# Interface chemistry of a nanobody designed against an acyl-CoA thioesterase

The starting design was a 118-residue nanobody (VHH), modelled lying across the helices and strands of an acyl-CoA thioesterase from Gemmatimonadales. All structures and binding outcomes described here were computed rather than measured.

Target sequence, possibly a single domain of the protein: MSSDLGRSRDNAFRIHLTVAASDLDEMRHVNNVVYVQWVLQAAVAHWETVAPAATRAELAWAARRHEIDYLLPAFLGDEIMVVTWIGGAEGLTFERFAEVRFADGRVAAKSRTLWVPIDPRTGRPKRVSAEVRGLFSV

Starting nanobody: EVQLQESGGGLVQAGGSLRLSCAASGSISGILLTGWYRQAPGKQREVVAVILDNGDTHYVDSVKGRFTISRDNAKNTVYLQMNSLKPEDTAVYYCNVLFAGGDKSQEWGKGTLVTVSS

The two are predicted to dock like this:
Amino acid sequence: MSSDLGRSRDNAFRIHLTVAASDLDEMRHVNNVVYVQWVLQAAVAHWETVAPAATRAELAWAARRHEIDYLLPAFLGDEIMVVTWIGGAEGLTFERFAEVRFADGRVAAKSRTLWVPIDPRTGRPKRVSAEVRGLFSV
Amino acid sequence: EVQLQESGGGLVQAGGSLRLSCAASGSISGILLTGWYRQAPGKQREVVAVILDNGDTHYVDSVKGRFTISRDNAKNTVYLQMNSLKPEDTAVYYCNVLFAGGDKSQEWGKGTLVTVSS
């Protein structure tokens, strides 16, 4: 587990991708739906990277709120880095930020998501251990 | 393990309507997003519409105003209502779920064929 990874914008978890033809709308821009998918995929990848398999078997996550701003278009072949970090946790909620960035650092989209840990057997919210909170440096 | 079953495809005349269903079963906790994708012969699979766990929906431009994605939580089923169908909508339609729970982050259905005749 990377120390401090995912705690701040400067130490965010990241995934890399290249815009494919299947990501484009009829205007040859990346479809807004694809930005949403990328942001959620980065969050899931962060969880899968930091959480052991046994922990993942005992927890699921629900997105209570998802906000996204679409700032710049992206095009076929663009190199994209989706970065994500936890801004904090209060009660049962974890506030997650993400940015969809070009290679040169410009931001194509940014998002804020409120995540709630869920007991996968009951579907109800549950508290997480200090160990789980430590996986996100919070 | 999550399993997905699509249904509702078929042959329809241009201007007609179909409703696709994606029924989810198994370990369905933690579904973040359910999406409909389509793949025409010789083409890449493309997203059509998605519905997030919180109910927010998003559509590609080519289907806005014609297609509606919706969810029935009691049946664990996501629908794609397709109206004003065009020959270019002909494709195999797949559902996909993204989730954070268990061993997988994604699961695909097997697909259902939609053919729109002119």

Residues are numbered sequentially along each chain, not by an antibody convention. In the nanobody's CDR1, Ser29, Leu32 and Leu33 rested on target Pro120, Trp115 and Leu40, respectively. CDR2 covered target Val33, Val36 and His66. In CDR3, Leu98 lay against target Leu40 and Gln41, while Ala100 and Gly102 formed main-chain hydrogen bonds with target Trp61 and Arg56. The framework also took part: Tyr37 and Gln44 hydrogen-bonded to target Gln37 and Ser22, and Asp61 sat near the like-charged target Asp25.

## 1. D53L, F99V and G101R

With D53L, F99V and G101R, predicted affinity fell sharply from that of the starting design. The original residues had made only glancing contacts: Asp53 with target Ala62 and Ala63, Phe99 with target Val44, and Gly101 with target Arg56, Leu59 and Ala60. An arginine near target Arg56 may have brought crowding and repulsion, but the variant could not be placed reliably, so the cause remained open.

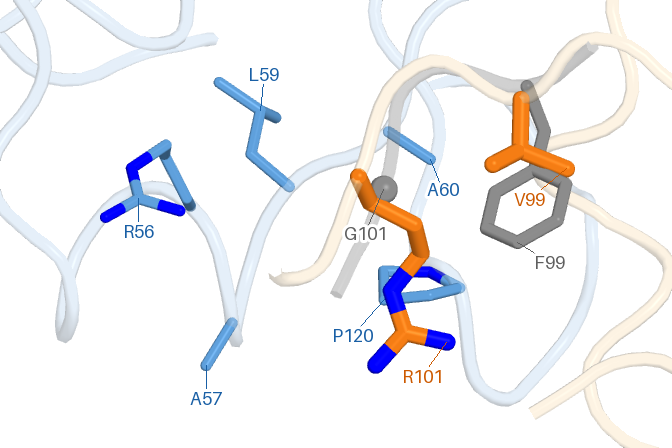
G101R and F99V near target Arg56, Leu59 and Ala60, with old side chains in gray, new ones in orange and target residues in blue. Here and below, any dashes link polar atoms that lie close in one sampled model; the text goes by what most predictions agree on, which may be fewer bonds.

## 2. Y59L and A100F

Introducing Y59L and A100F into the starting design improved the modelled interface. Binder Phe100 kept the main-chain bond to target Trp61 and extended its packing to target Ala43, Val44, Trp47 and Trp115. Binder Gly102 gained a backbone bond with target Leu59, while the binder's own Leu59 made no lasting contact. The ring probably filled a hydrophobic pocket that alanine had left vacant, although the mutations were not tested separately. This design became the current lead.

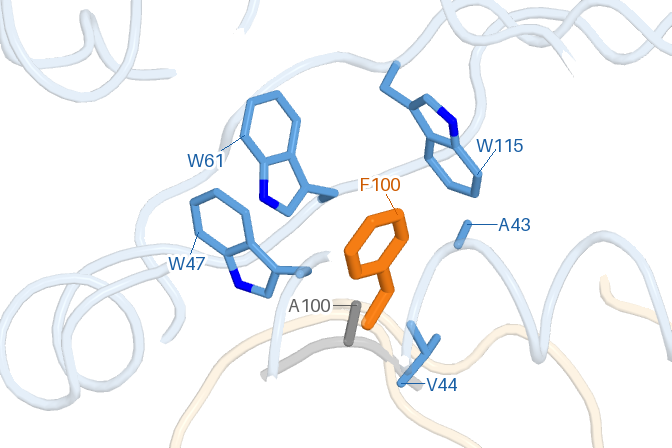
A100F among target Ala43, Val44, Trp47, Trp61 and Trp115.

## 3. V50Q and H58G

The pair V50Q and H58G made the modelled interaction much weaker than the current lead's, leaving no dependable binding mode. Binder His58 had hydrogen-bonded to the backbone of target Ser22 and covered target Asn31, Val33 and Val34, whereas Val50 only grazed target Gln37. Glycine cannot supply those side-chain contacts, though the longer, polar glutamine may also have contributed.

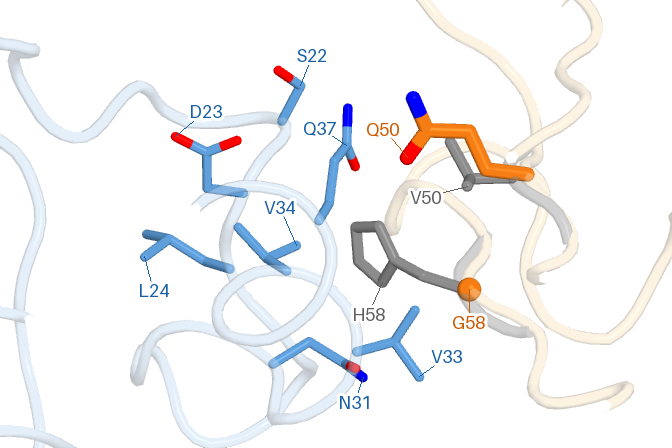
H58G and V50Q overlaid on the earlier pose, near target Ser22, Asn31, Val33, Val34 and Gln37.

## 4. D56E and F100K

After D56E and F100K, predicted affinity dropped steeply, and the nanobody's position became uncertain. Binder Asp56 had only skimmed target Val33, and glutamate preserved its charge. Lysine at position 100 was the likelier cause, since burying a charge among the target's tryptophans and aliphatic side chains is costly.

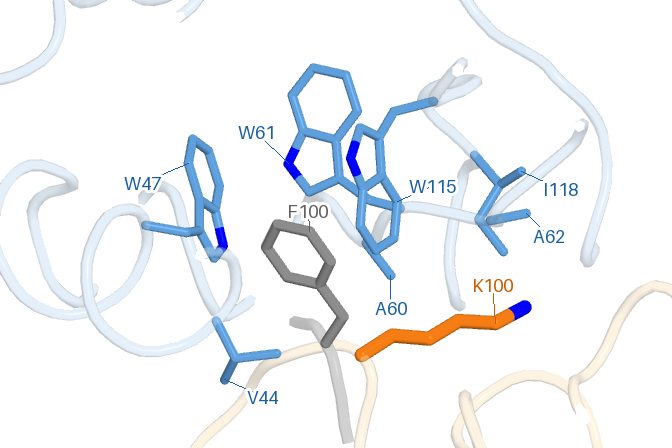
F100K beside target Val44, Trp47, Trp61 and Trp115.

## 5. F100G and D103S

Combining F100G with D103S caused the modelled interface to deteriorate severely, and no reliable complex emerged. Glycine removed the ring that had lain against target Trp47, Trp61 and Trp115, and may have loosened CDR3. Binder Asp103 had made only slight contact with target Arg56 and Ala57, so its loss probably mattered less.

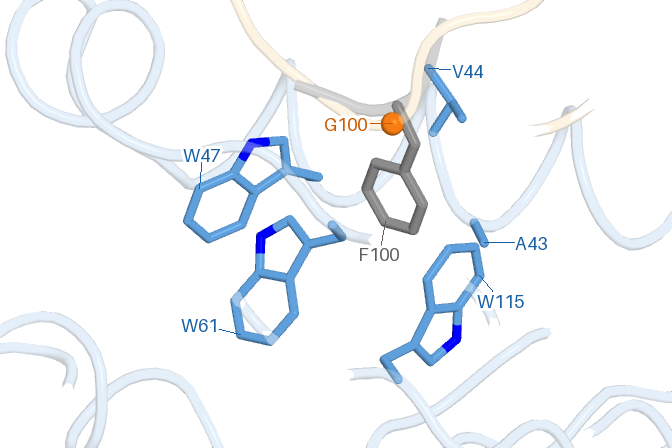
F100G with target Ala43, Val44, Trp47, Trp61 and Trp115.

## 6. S29A, H58K and F100N

The design carrying S29A, H58K and F100N had a weaker modelled interaction than the current lead. Binder Asn100 hydrogen-bonded to the backbone of target Trp61 and touched target Ala60, but gave up the ring's hydrophobic contacts. Lys58 lay on target Val33 and Val36 without histidine's bond to Ser22, while Ala29 stayed on target Pro120. Binder Gly102 also lost its bond to target Arg56. Lost packing and hydrogen bonds plausibly shared the blame.

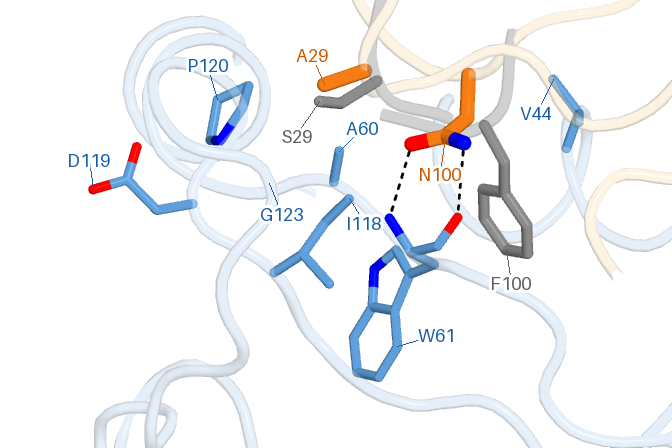
F100N and S29A with target Val44, Ala60, Trp61 and Pro120.

## 7. F100G, D103Y and S105R

Together, F100G, D103Y and S105R greatly lowered predicted affinity and left the binding geometry unresolved. The binder again lacked its ring at position 100, and it also lost Ser105, which had hydrogen-bonded to target Glu48. Arginine could in principle pair with that glutamate, but neither it nor the tyrosine rescued the design.

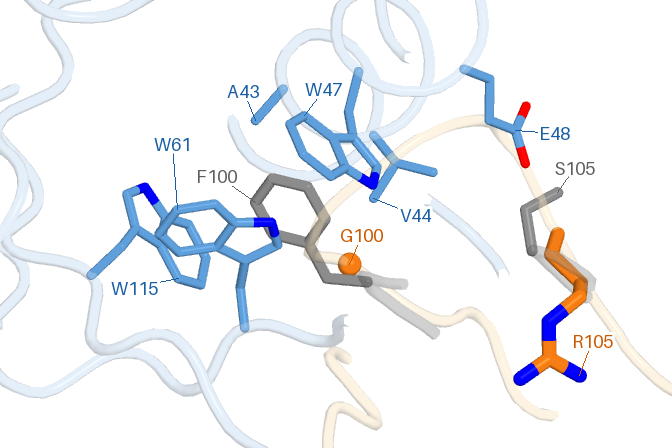
F100G and S105R superimposed on the earlier pose, with target Trp47, Glu48, Trp61 and Trp115.

## 8. S29F and F100R

When S29F and F100R were introduced, the modelled interaction became far weaker, with no trustworthy placement. Like lysine, arginine at position 100 presented a charge to a nonpolar pocket. Phenylalanine may also have been too bulky where binder Ser29 had met target Pro120.

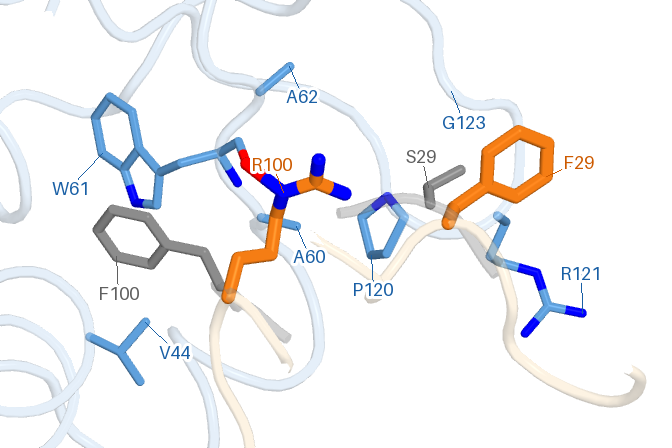
F100R and S29F near target Val44, Trp61, Pro120 and Gly123.

## 9. S27I and L98F

Mutations S27I and L98F lowered predicted affinity. Binder Phe98 retained target Gln41 and Val44 but lost leucine's contact with target Leu40, and binder His58 came away from target Val33. Position 27 remained marginal. New hydrogen bonds from binder Ser29 and Gln44 to the target backbone did not compensate, suggesting that a flat ring fitted this helix less well than leucine.

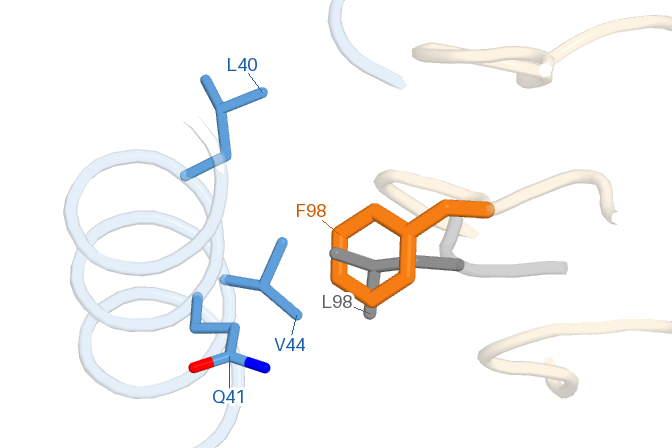
L98F against target Leu40, Gln41 and Val44.

## 10. S27V and L32V

With S27V and L32V, predicted affinity rose. Binder Val27 had no persistent target contact, and Val32 kept target Trp115 while relinquishing Leu40, so the local contacts did not explain the gain. Elsewhere, binder Asp53, His58 and Val60 acquired contacts with target Ala63, Val36 and Val33, respectively. A shorter residue at position 32 may have let the nanobody settle more closely. Both mutations were carried forward in the current lead.

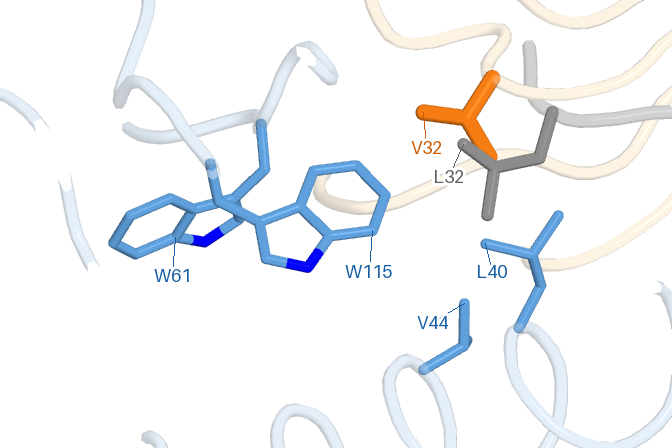
L32V beside target Leu40, Val44, Trp61 and Trp115.

## 11. S29F and L52P

Under S29F and L52P, the modelled interface deteriorated markedly and the nanobody shifted. Binder Phe29 met target Pro125, whereas serine had hydrogen-bonded to the backbone of target Pro120. Pro52 only brushed target His66 and Ile68, replacing leucine's packing against Val36 and His66. CDR3 found new contacts at target Ala62 and Ala63, but binder Val32 and Leu33 left target Trp115 and Leu40. Either the added bulk or proline's backbone constraint could have driven the displacement.

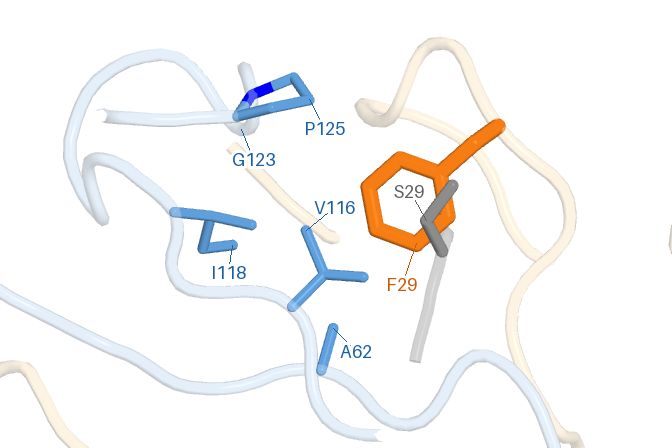
S29F near target Ile118, Gly123 and Pro125, with the old binder laid onto the new pose.

## 12. L52I, L59V and G101A

The combination of L52I, L59V and G101A strengthened the modelled interaction. Binder Ile52 kept target His66 and exchanged Val36 for Leu40, Ala101 settled against target Ala60, and Val59 stayed peripheral. Binder Leu33 gained contact with target Gln37 and binder Gln44 bonded to target Ser22, although Gly102 lost its bond to target Leu59. Closer nonpolar packing may explain the gain, which could not be assigned to one mutation. This design became the current lead.

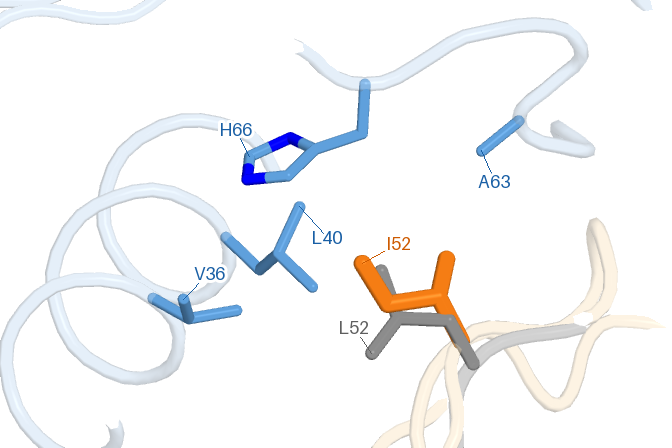
L52I among target Val36, Leu40, Ala63 and His66.

## 13. I52E, L98I and A101P

Introducing I52E, L98I and A101P sent predicted affinity far below that of the current lead, and no convincing orientation remained. Each mutation was a plausible cause. Glutamate brought charge to a position that had contacted target Leu40, isoleucine altered the branching against the same helix, and proline constrained CDR3 between residues whose backbones had bonded to the target.

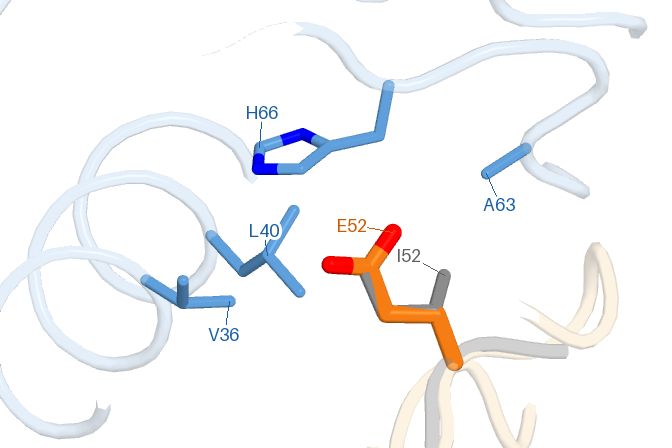
I52E overlaid on the earlier pose, with target Val36, Leu40, Ala63 and His66.

## 14. V59W and F100L

With V59W and F100L, the modelled interaction weakened. Binder Leu100 preserved the main-chain bond and most of the pocket contacts but no longer reached target Ala43. Trp59 made no stable contact, and binder Gln44 lost its bond to target Ser22. Leucine seemed to suit the pocket chemically while filling it less completely, though an effect of the tryptophan could not be excluded.

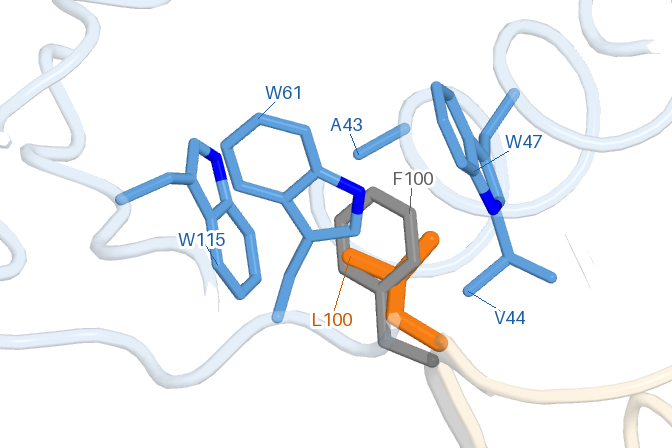
F100L among target Ala43, Val44, Trp47, Trp61 and Trp115.

## 15. V32L, L33A and D103Y

Mutations V32L, L33A and D103Y produced a large fall in predicted affinity, without a well-defined complex. Alanine shortened a side chain that had lain on target Gln37 and Leu40, and tyrosine removed the salt bridge that binder Asp103 made with target Arg56 in the current lead. Earlier leads had accommodated leucine at position 32, so these losses were the more likely causes.

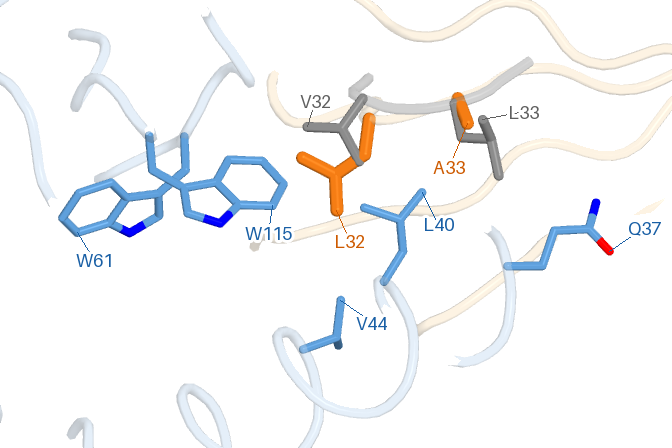
V32L and L33A near target Gln37, Leu40 and Trp115.

## 16. L98I and F99V

Following L98I and F99V, the modelled interface deteriorated. Binder Ile98 held target Gln41 but lost Leu40 and Val44, while position 99 remained at the margin. Binder Val47 and Ile52 also lost contact with target Gln37 and Leu40, respectively. As with phenylalanine at position 98, hydrophobicity without leucine's shape appeared insufficient.

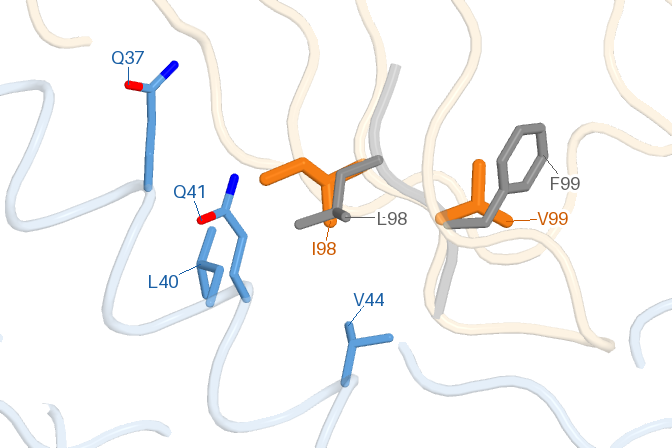
L98I and F99V beside target Gln37, Leu40, Gln41 and Val44.

## The best design and the target's preferences

Design 12 was the best overall, with a confidently modelled interface and a predicted affinity far above that of the starting nanobody. Relative to the start, it carried S27V, L32V, L52I, Y59V, A100F and G101A.

Final nanobody: EVQLQESGGGLVQAGGSLRLSCAASGVISGIVLTGWYRQAPGKQREVVAVIIDNGDTHVVDSVKGRFTISRDNAKNTVYLQMNSLKPEDTAVYYCNVLFFAGDKSQEWGKGTLVTVSS

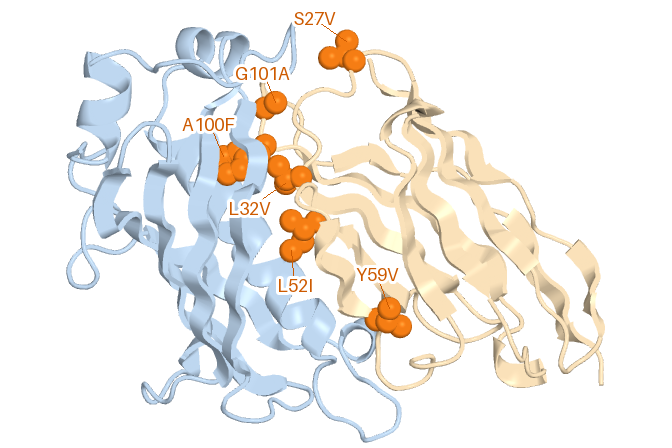
The final complex, with the target in pale blue, the binder in pale orange and side chains that differ from the start as orange spheres.

The predictions favored a large hydrophobic residue at binder position 100, with phenylalanine the best of those tried, in the pocket formed by target Ala43, Val44, Trp47, Trp61 and Trp115. Around target Leu40, they favored aliphatic side chains of particular shapes: binder Leu98, Leu33 and Ile52. Compact Val32 and Ala101 suited target Trp115 and Ala60, whereas binder positions 27 and 59 contributed little directly.

Around this core, the favored design kept binder His58 on target Val33 and Val36, and hydrogen bonds from binder Ser29, Tyr37, Gln44 and Asp53 to target Pro120, Gln37, Ser22 and Ala63, respectively. CDR3 added main-chain bonds to target Trp61 and Arg56, and a salt bridge from its Asp103 to that arginine.

Because mutations always came in groups, preferences at single positions remain inferences. Within that limit, the predictions favored avoiding charged, polar or very small residues at binder position 100, phenylalanine or isoleucine at 98, proline or glutamate at 52, a bulky ring at 29, truncation at 33 or 58, and loss of the acid at 103.